The target was a putative metalloprotease from Archaea.

Target sequence: MAGTQAKETGGEEGTLKITREAADFILTAAKNTYPAEFAGLLRKNAKGEVAEILVIPQTVYGEDFSSINFYNVPYTSRHSGSVHSHPTRNARPSRADLEFFRVTGKEHVISGYPYTPDAMRAYDSMGKPLLIKIV

Starting nanobody, numbered sequentially along the chain: QVQLQESGGGLVQPGGSLRLSCAASGSTSSIIVMGWYRQVPGKERELVATILNNGYPNFADSARGRFTISRGNAKNTVYLQMNNLKPEDTAVYYCWSLRLRRSLEDTWGQGTQVTVSS

Predicted structure:
Amino acid sequence: MAGTQAKETGGEEGTLKITREAADFILTAAKNTYPAEFAGLLRKNAKGEVAEILVIPQTVYGEDFSSINFYNVPYTSRHSGSVHSHPTRNARPSRADLEFFRVTGKEHVISGYPYTPDAMRAYDSMGKPLLIKIV
Amino acid sequence: QVQLQESGGGLVQPGGSLRLSCAASGSTSSIIVMGWYRQVPGKERELVATILNNGYPNFADSARGRFTISRGNAKNTVYLQMNNLKPEDTAVYYCWSLRLRRSLEDTWGQGTQVTVSS
């Protein structure tokens, strides 16, 4: 098999690529919701990079959640995974986080306090660490 | 707080069908995922199916193609339609919900028995 050019776009296995704009959005959203957790769904661009965050609306006190109609996100809208923030430096997933990973896609980001790029961690759907690369 | 009430379990012959229902009550506006796990005695609970609040479903391999999951008109109810049931599907089925308030937190129902036997 000469000329094996089956290189997959989307980068190396075990690496989550994210645009600078999407990363900055995540960090800002996490800071703005602290000490509550922010959550969202990840979407990739044509290059296979996470480029869009579909925010899951919440309020700190719960009952106002319905004022933002999350149900209008199309069922057929493809999301590749999830993102959420932790109010602590621990960016490792809890048991509930792992369940959220399993039901939202293949790639996941946790943004830990103090919400800097080096405090973001990426995981696959089983909670196995992935490298994260801001592009 | 969220409370989950399952119904629809019972005894069915192989090849039969059952429809499980789960109604959530309490502070339900923060629920972002609902679904079903099952447990055979002596084994850990295993995922069966979930549905996000936008309608996106997810299925374990054992359920794919035979089970469907849907939301009711009252958006805090989910249904698991189980078709072509097999003895291996015998288990206690638990409703499960995941909510996002200050953090991601889950809640479990009390379980409903499904028994598939001749």
């Amino acid at each position: 098999m000469a000329g094996t050019q089956a290189k997959e776009t989307g980068g190396e296995e075990g690496t989550l690529k994210i645009t600078r704009e999407a990363a900055d959005f995540i960090l800002t959203a996490a800071k703005n919701t602290y000490p509550a957790e922010f959550a969202g769904l990840l979407r990739k661009n044509a290059k296979g990079e996470v480029a869009e965050i579909l925010v899951i609306p919440q309020t700190v006190y719960g009952e106002d959640f319905s004022s933002i109609n999350f149900y209008n996100v199309p069922y057929t809208s493809r999301h590749s995974g999830s993102v959420h923030s932790h109010p602590t430096r621990n960016a490792r997933p809890s048991r509930a986080d792992l369940e959220f990973f399993r039901v939202t896609g293949k790639e996941h980001v946790i943004s830990g306090y103090p919400y800097t790029p080096d405090a973001m961690r990426a995981y696959d759907s089983m909670g196995k660490p992935l490298l994260i690369k801001i592009v | 707080q969220v409370q989950l009430q399952e119904s629809g379990g019972g005894l069915v012959q192989p090849g039969g069908s059952l429809r499980l229902s789960c109604a959530a009550s309490g502070s339900t506006s923060s629920i972002i995922v609902m679904g079903w796990y099952r447990q055979v005695p002596g084994k850990e609970r295993e995922l069966v199916a979930t549905i996000l609040n936008n309608g996106y479903p997810n299925f374990a391999d054992s359920a794919r193609g035979r089970f469907t999951i849907s939301r009711g008109n009252a958006k805090n109810t989910v249904y698991l339609q189980m078709n072509n049931l097999k003895p291996e599907d015998t288990a206690v089925y638990y409703c499960w919900s995941l909510r996002l308030r200050r953090s991601l937190e889950d809640t479990w129902g009390q379980g409903t028995q499904v028994t598939v036997s001749s």

All structures and changes in binding described here came from computation, not from experiment.

## Variant 1: Leu100

Changing the binder's leucine 100 to serine gave a predicted loss. In the parent sequence, this CDR3 leucine packed against the target's Ala39 and Gln58. Serine, small and polar, probably could not supply that nonpolar contact, and the variant had no reliable modelled pose.

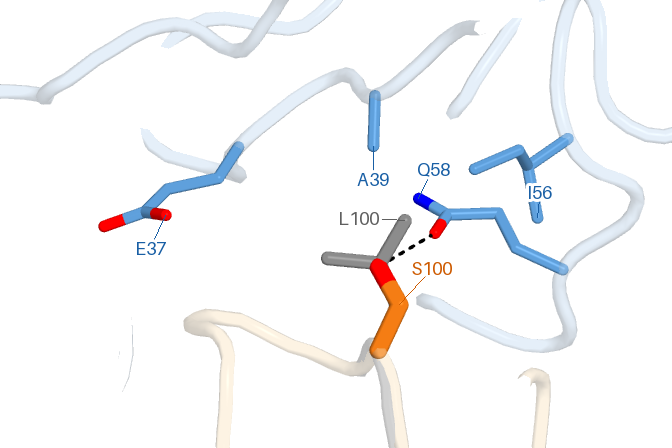
Leucine 100 (gray) to serine (orange), with the target's Glu37, Ala39, Ile56 and Gln58 in blue. Throughout, dashed lines are the polar contacts of just the one model drawn; only those that persist from model to model count as bonds in the text.

## Variant 2: Asp106

The substitution of aspartate 106 to tryptophan, also in CDR3, ranked lower. Aspartate had formed a salt bridge with Arg95 on a target helix. A bulky, neutral ring cannot replace that charge pairing, which may be why the variant could not be placed with confidence.

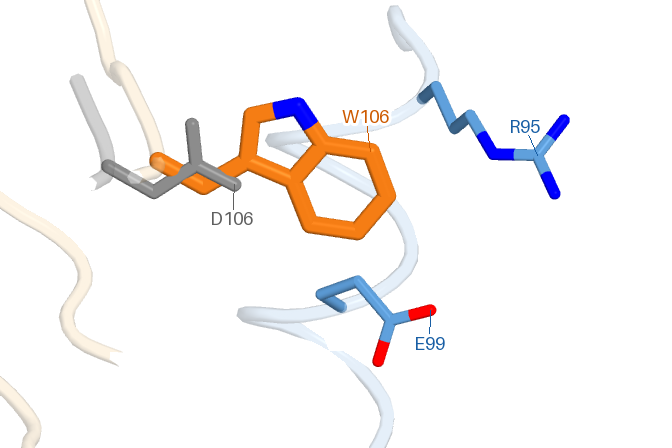
Aspartate 106 to tryptophan, with the target's Arg95 and Glu99.

## Variant 3: Arg101

A large predicted gain followed the change of arginine 101 to tyrosine in CDR3. Arginine had only grazed the target's Ala36 and Gln58, and tyrosine only grazed Gln58, so the contacts did not explain the result. This variant became the parent sequence.

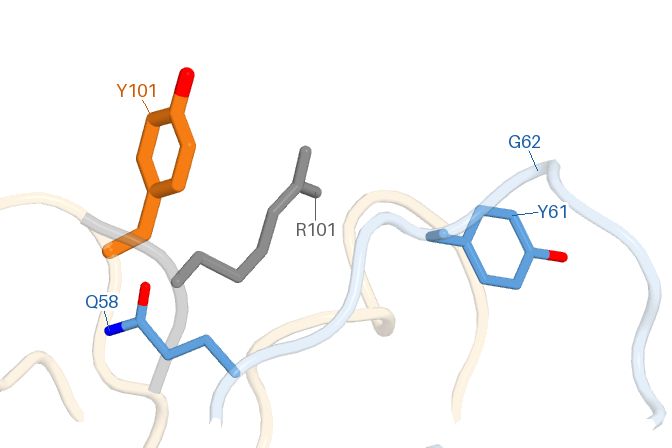
Arginine 101 to tyrosine, with the target's Gln58, Tyr61 and Gly62.

## Variant 4: Leu100

With leucine 100 changed to glutamine, the design ranked far lower. Leucine now lay against the target's Glu37, Phe38, Ala39 and Gln58, whereas glutamine yielded no dependable pose. Even polar residues offer nonpolar carbon surface, and covering it with an amide was probably less favorable than covering it with leucine's hydrocarbon.

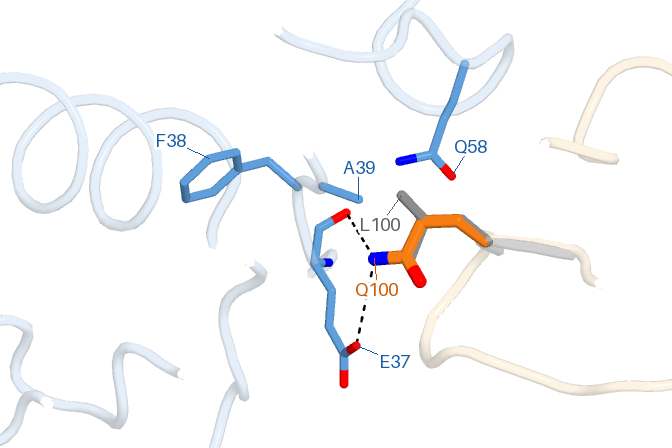
Leucine 100 to glutamine, with the target's Glu37, Phe38, Ala39 and Gln58.

## Variant 5: Pro57

Changing proline 57 to isoleucine in CDR2 left the ranking essentially unchanged. Proline had rested on the target's Tyr75. Isoleucine made no consistent contact, and the binder's neighboring Tyr56 also lost Tyr75, suggesting that this patch contributed little. The parent sequence kept its proline.

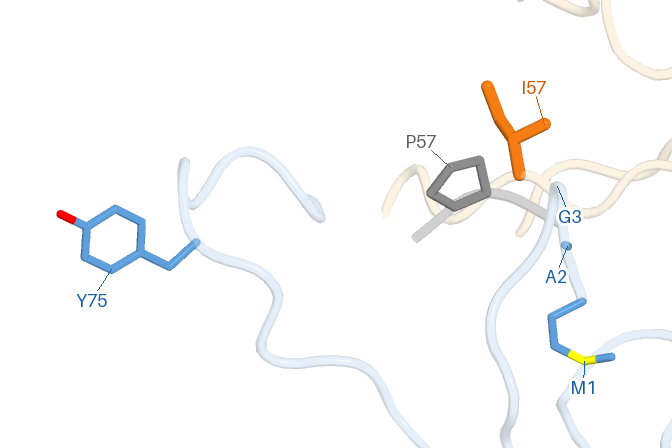
Proline 57 to isoleucine, with the target's Met1, Ala2, Gly3 and Tyr75.

## Variant 6: Asn54

The substitution of asparagine 54 to isoleucine in CDR2 ranked higher and was carried forward. Asparagine had merely brushed the target's Val73, while isoleucine packed against the target's Leu54 and Pro57, both natural partners for a hydrocarbon side chain.

The pose also shifted. The binder's Tyr56 reached the target's Leu41, and its Tyr101 formed a backbone-to-backbone hydrogen bond with the target's Glu37, replacing bonds from the backbone of binder Arg102 and Leu104. The predicted gain may reflect both the new packing and this rearrangement.

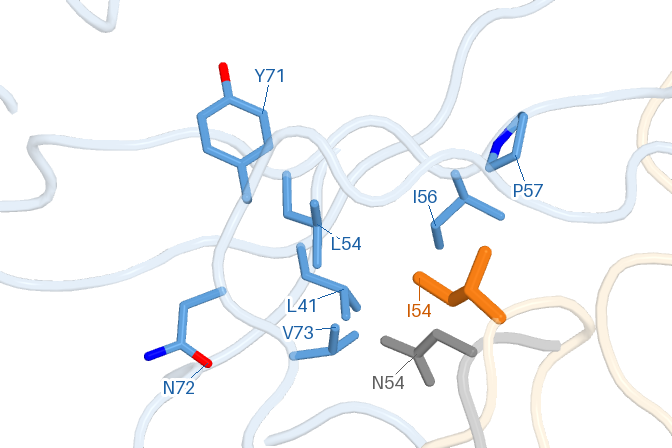
Asparagine 54 to isoleucine, with target residues including Leu41, Leu54, Pro57 and Val73.

## Variant 7: Leu52

A predicted loss came from changing leucine 52 to methionine in CDR2. Methionine kept leucine's contact with the target's Leu41 and also reached its Ile56 and Thr104, but the binder's Val33 lost the target's Phe100. The longer, more flexible chain may have touched more residues at the cost of packing nearby.

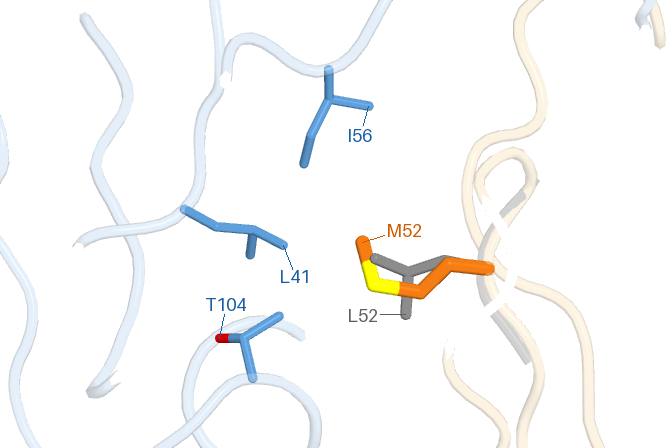
Leucine 52 to methionine, with the target's Leu41, Ile56 and Thr104.

## Variant 8: Leu104

With leucine 104 changed to isoleucine in CDR3, the design ranked about level with the parent sequence. Both isomers packed against the target's His84 and Phe100, and isoleucine exchanged a contact with Asp97 for one with Ala96. The site appeared to accept either branching pattern, and leucine was retained.

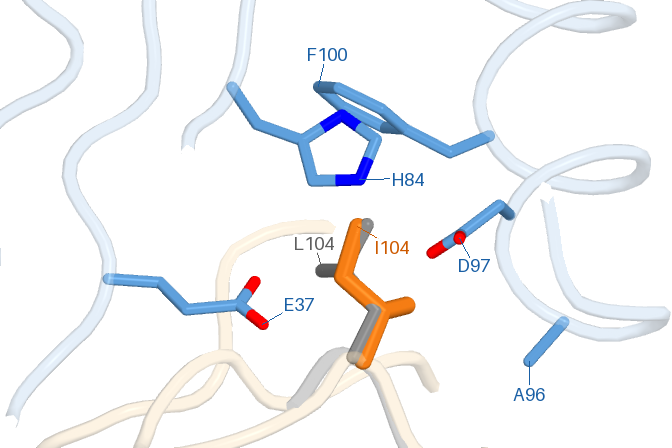
Leucine 104 to isoleucine, with the target's Glu37, His84, Ala96, Asp97 and Phe100.

## Variant 9: Leu100

Changing leucine 100 to phenylalanine produced a large predicted loss. The ring met the same target residues as leucine: Glu37, Phe38, Ala39 and Gln58. Elsewhere, however, the binder's Val33 lost the target's Phe100, and its Ile54 lost the target's Leu54 and Pro57. Hydrophobicity alone seemed insufficient, perhaps because the larger ring disturbed the seating of the other loops.

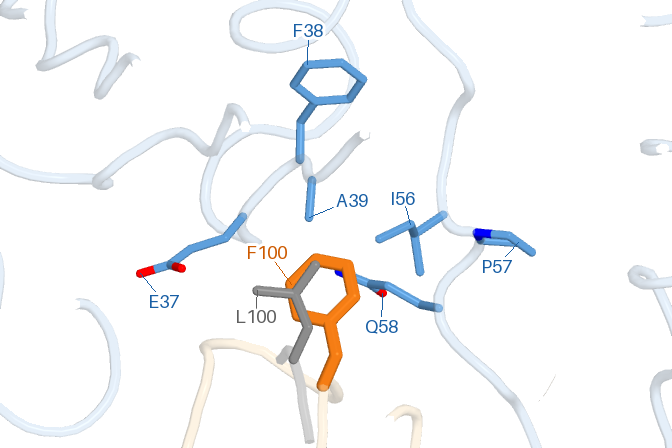
Leucine 100 to phenylalanine, with target residues including Glu37, Phe38, Ala39 and Gln58.

## Variant 10: Leu100

The substitution of leucine 100 to asparagine ranked far lower. Leucine's packing on the target's Glu37 to Ala39 and Gln58 gave way to an uncertain pose. Because asparagine resembles leucine in outline but is polar, the result suggested that this site needed nonpolar character as well as shape.

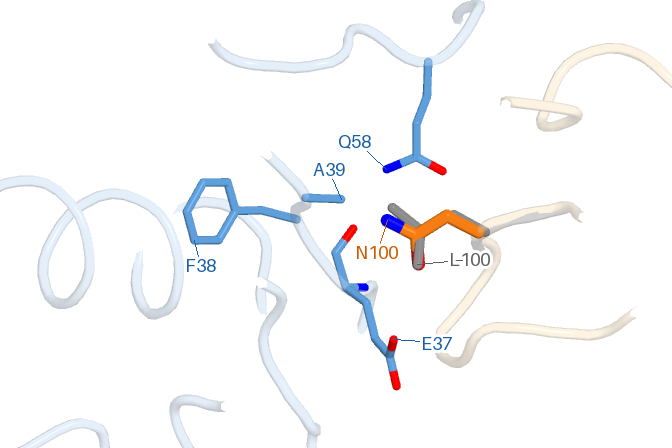
Leucine 100 to asparagine, overlaid on the parent's pose, with the target's Glu37, Phe38, Ala39 and Gln58.

## Variant 11: Tyr101

No appreciable change was predicted for tyrosine 101 to lysine. Both residues made the backbone-to-backbone hydrogen bond with the target's Glu37, which does not require a particular side chain. Lysine is positive like the original arginine, so charge removal looked an unlikely explanation for the earlier predicted gain here. Tyrosine stayed.

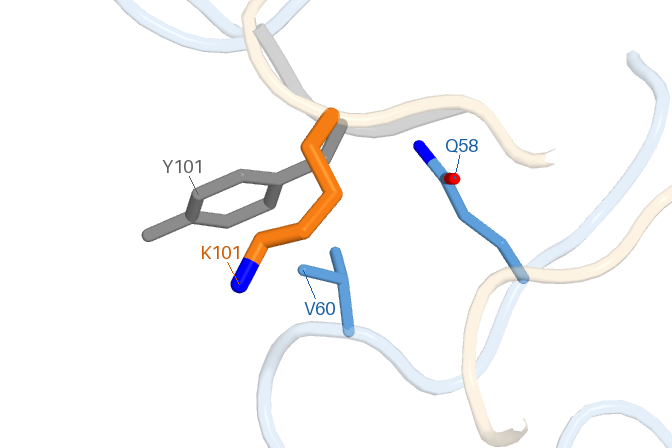
Tyrosine 101 to lysine, with the target's Gln58 and Val60.

## Variant 12: Asn58

When asparagine 58 was changed to isoleucine in CDR2, the design ranked far lower. Isoleucine packed on the target's Val103, which asparagine had scarcely reached, and the binder's Tyr56 picked up the target's Thr76. But binder Val33 lost the target's Phe100, and Tyr101 lost its backbone bond to the target's Glu37. These distant losses may have outweighed the local contact.

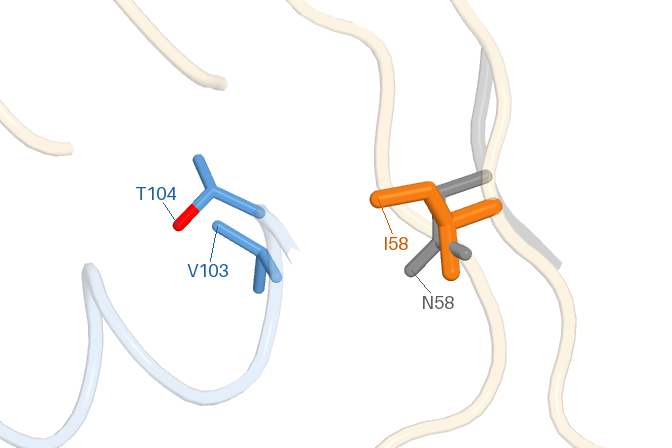
Asparagine 58 to isoleucine, with the target's Val103 and Thr104.

## Variant 13: Tyr56

Changing tyrosine 56 to tryptophan in CDR2 brought a predicted loss. Tyrosine had packed among the target's Leu41, Leu54, Val73, Pro74, Tyr75 and His79. Tryptophan kept only Leu54 and His79 while adding Arg78, and the binder's Ile54 lost the target's Leu54. The double ring apparently fitted this largely nonpolar site less well.

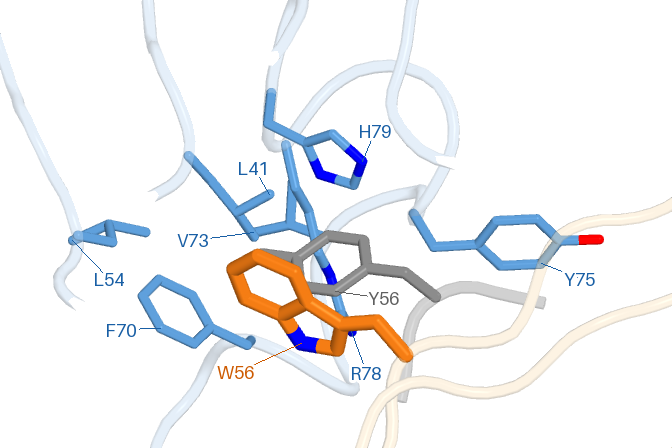
Tyrosine 56 to tryptophan, with target residues including Leu41, Leu54, Tyr75, Arg78 and His79.

## Variant 14: Asn58

The substitution of asparagine 58 to tryptophan gave a predicted gain and became the parent sequence. Where asparagine had only skimmed the target's Val103, tryptophan packed on both Arg102 and Val103 of that helix. The binder's framework Leu47 also gained contact with this arginine. A broad ring can lie along an arginine side chain, and this reach, without the distant losses seen with isoleucine, may explain the different outcomes.

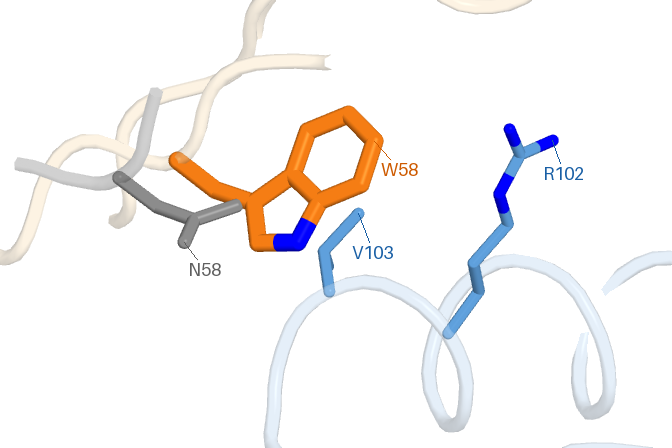
Asparagine 58 to tryptophan, with the target's Arg102 and Val103.

## Variant 15: Leu100

A large predicted loss accompanied the change of leucine 100 to lysine. Lysine formed a salt bridge with the target's Glu37 and a hydrogen bond to its backbone. It still packed on Glu37 and Ala39, but gave up leucine's contacts with Phe38 and Gln58.

Although binder Leu47 gained the target's Val103, Trp58 lost the target's Arg102 and Leu104 lost the target's His84. The new polar bonds apparently could not compensate for the packing that was lost.

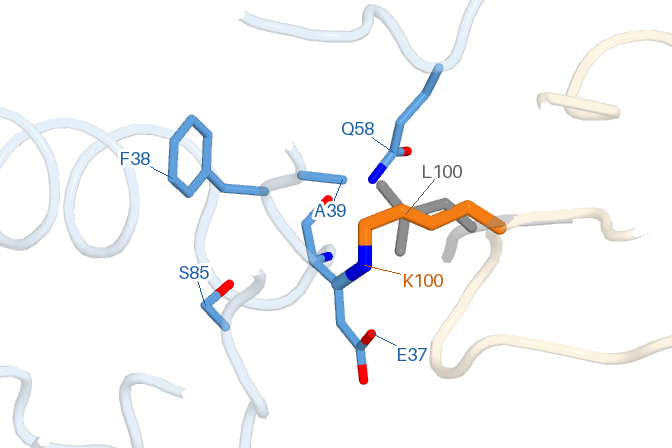
Leucine 100 to lysine, with the target's Glu37, Phe38, Ala39, Gln58 and Ser85.

## Variant 16: Leu104

Changing leucine 104 to proline ranked far lower. Of leucine's target partners, His84, Asp97 and Phe100, proline retained only Asp97. The binder's Leu100 gained His84 but lost the target's Ala39 and Gln58, and Trp58 lost the target's Arg102. Proline's short ring and constrained backbone probably left the site underfilled and altered CDR3, which isoleucine had not appeared to do.

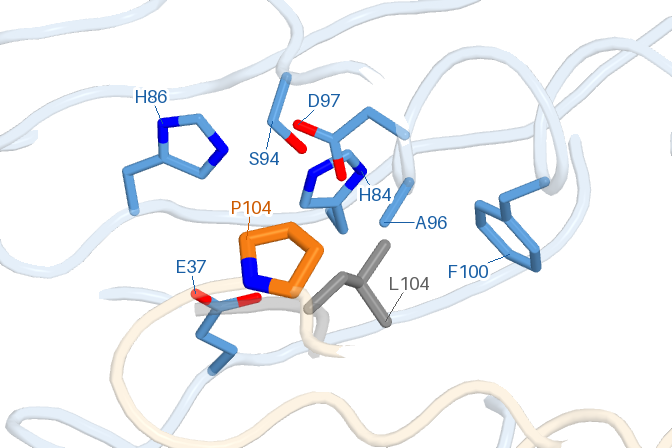
Leucine 104 to proline, with target residues including His84, Asp97 and Phe100.

## Variant 17: Tyr101

The ranking held roughly steady for tyrosine 101 to asparagine. The backbone bond to the target's Glu37 persisted, and a new contact between binder Arg71 and target Phe65 brought no evident benefit. As with lysine, the side chain seemed to matter little in this pose, and tyrosine was kept.

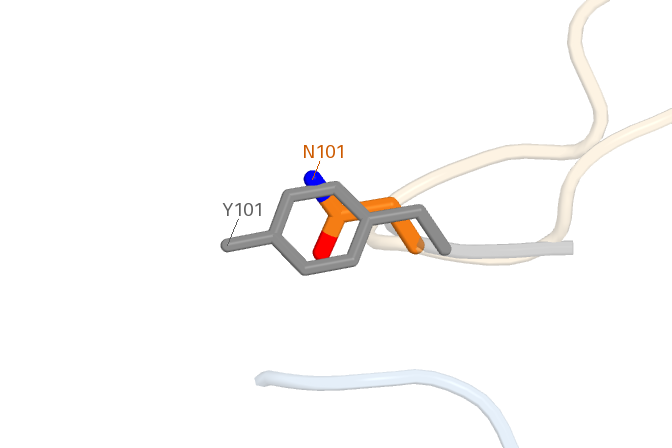
Tyrosine 101 to asparagine, with no target residue near enough to be shown.

## Variant 18: Tyr56

For tyrosine 56 to asparagine, the prediction was a large loss. Tyrosine had packed against the target's Leu41 and His79, whereas asparagine made only glancing contact with Tyr75 and His79, and the pose shifted. Together with the tryptophan variant, this suggested a site suited to a single aromatic ring.

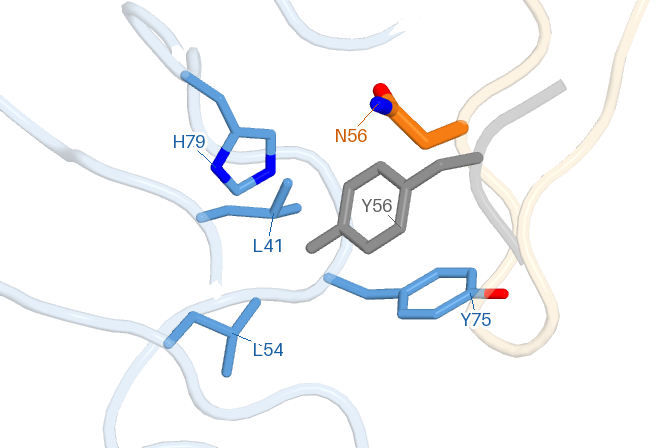
Tyrosine 56 to asparagine, with the target's Leu41, Leu54, Tyr75 and His79.

## The resulting design

The best design combined three substitutions: arginine 101 to tyrosine, asparagine 54 to isoleucine and asparagine 58 to tryptophan. It ranked far higher than the starting nanobody, and its interface was modelled with confidence.

Final sequence: QVQLQESGGGLVQPGGSLRLSCAASGSTSSIIVMGWYRQVPGKERELVATILNIGYPWFADSARGRFTISRGNAKNTVYLQMNNLKPEDTAVYYCWSLRLYRSLEDTWGQGTQVTVSS

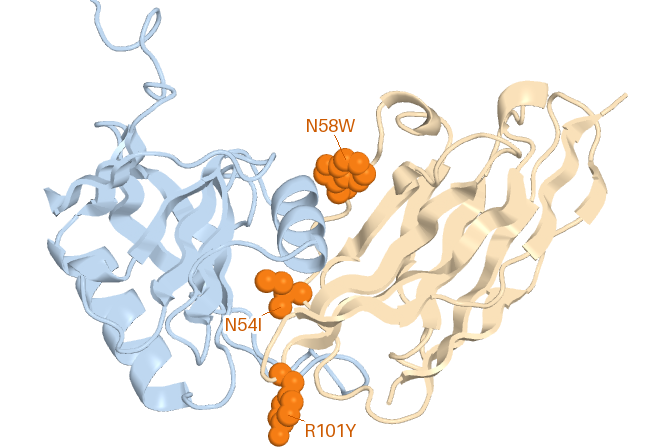
The final complex, with the target in pale blue, the binder in pale orange and the side chains that differ from the start as orange spheres.

## What the target wants from a binder

In CDR3, the predictions favored compact hydrocarbon side chains: leucine at 100, against the target's Glu37 to Ala39 and Gln58, and leucine or isoleucine at 104, against its His84 and Phe100. Aspartate at 106, paired with the target's Arg95, was preferred to tryptophan. Position 101 bonded through its backbone and accepted tyrosine, lysine or asparagine, although the original arginine had ranked far below tyrosine.

In CDR2, they favored leucine at 52 on the target's Leu41, isoleucine at 54 on its Pro57, tyrosine at 56 on its Leu41 and His79, and tryptophan at 58 across its Arg102 and Val103. The binder's Ile32, Val33 and Leu98 also packed on the target's Phe100, and its Tyr37 and Trp96 met the target's Glu99, but these positions were never varied.

The predictions argued against polar, charged or aromatic residues at binder position 100, proline at 104, methionine at 52, tryptophan or asparagine at 56, and isoleucine at 58. Added contacts were favored when the rest of the packing survived, and several variants that gained a local contact while giving up established ones ranked lower.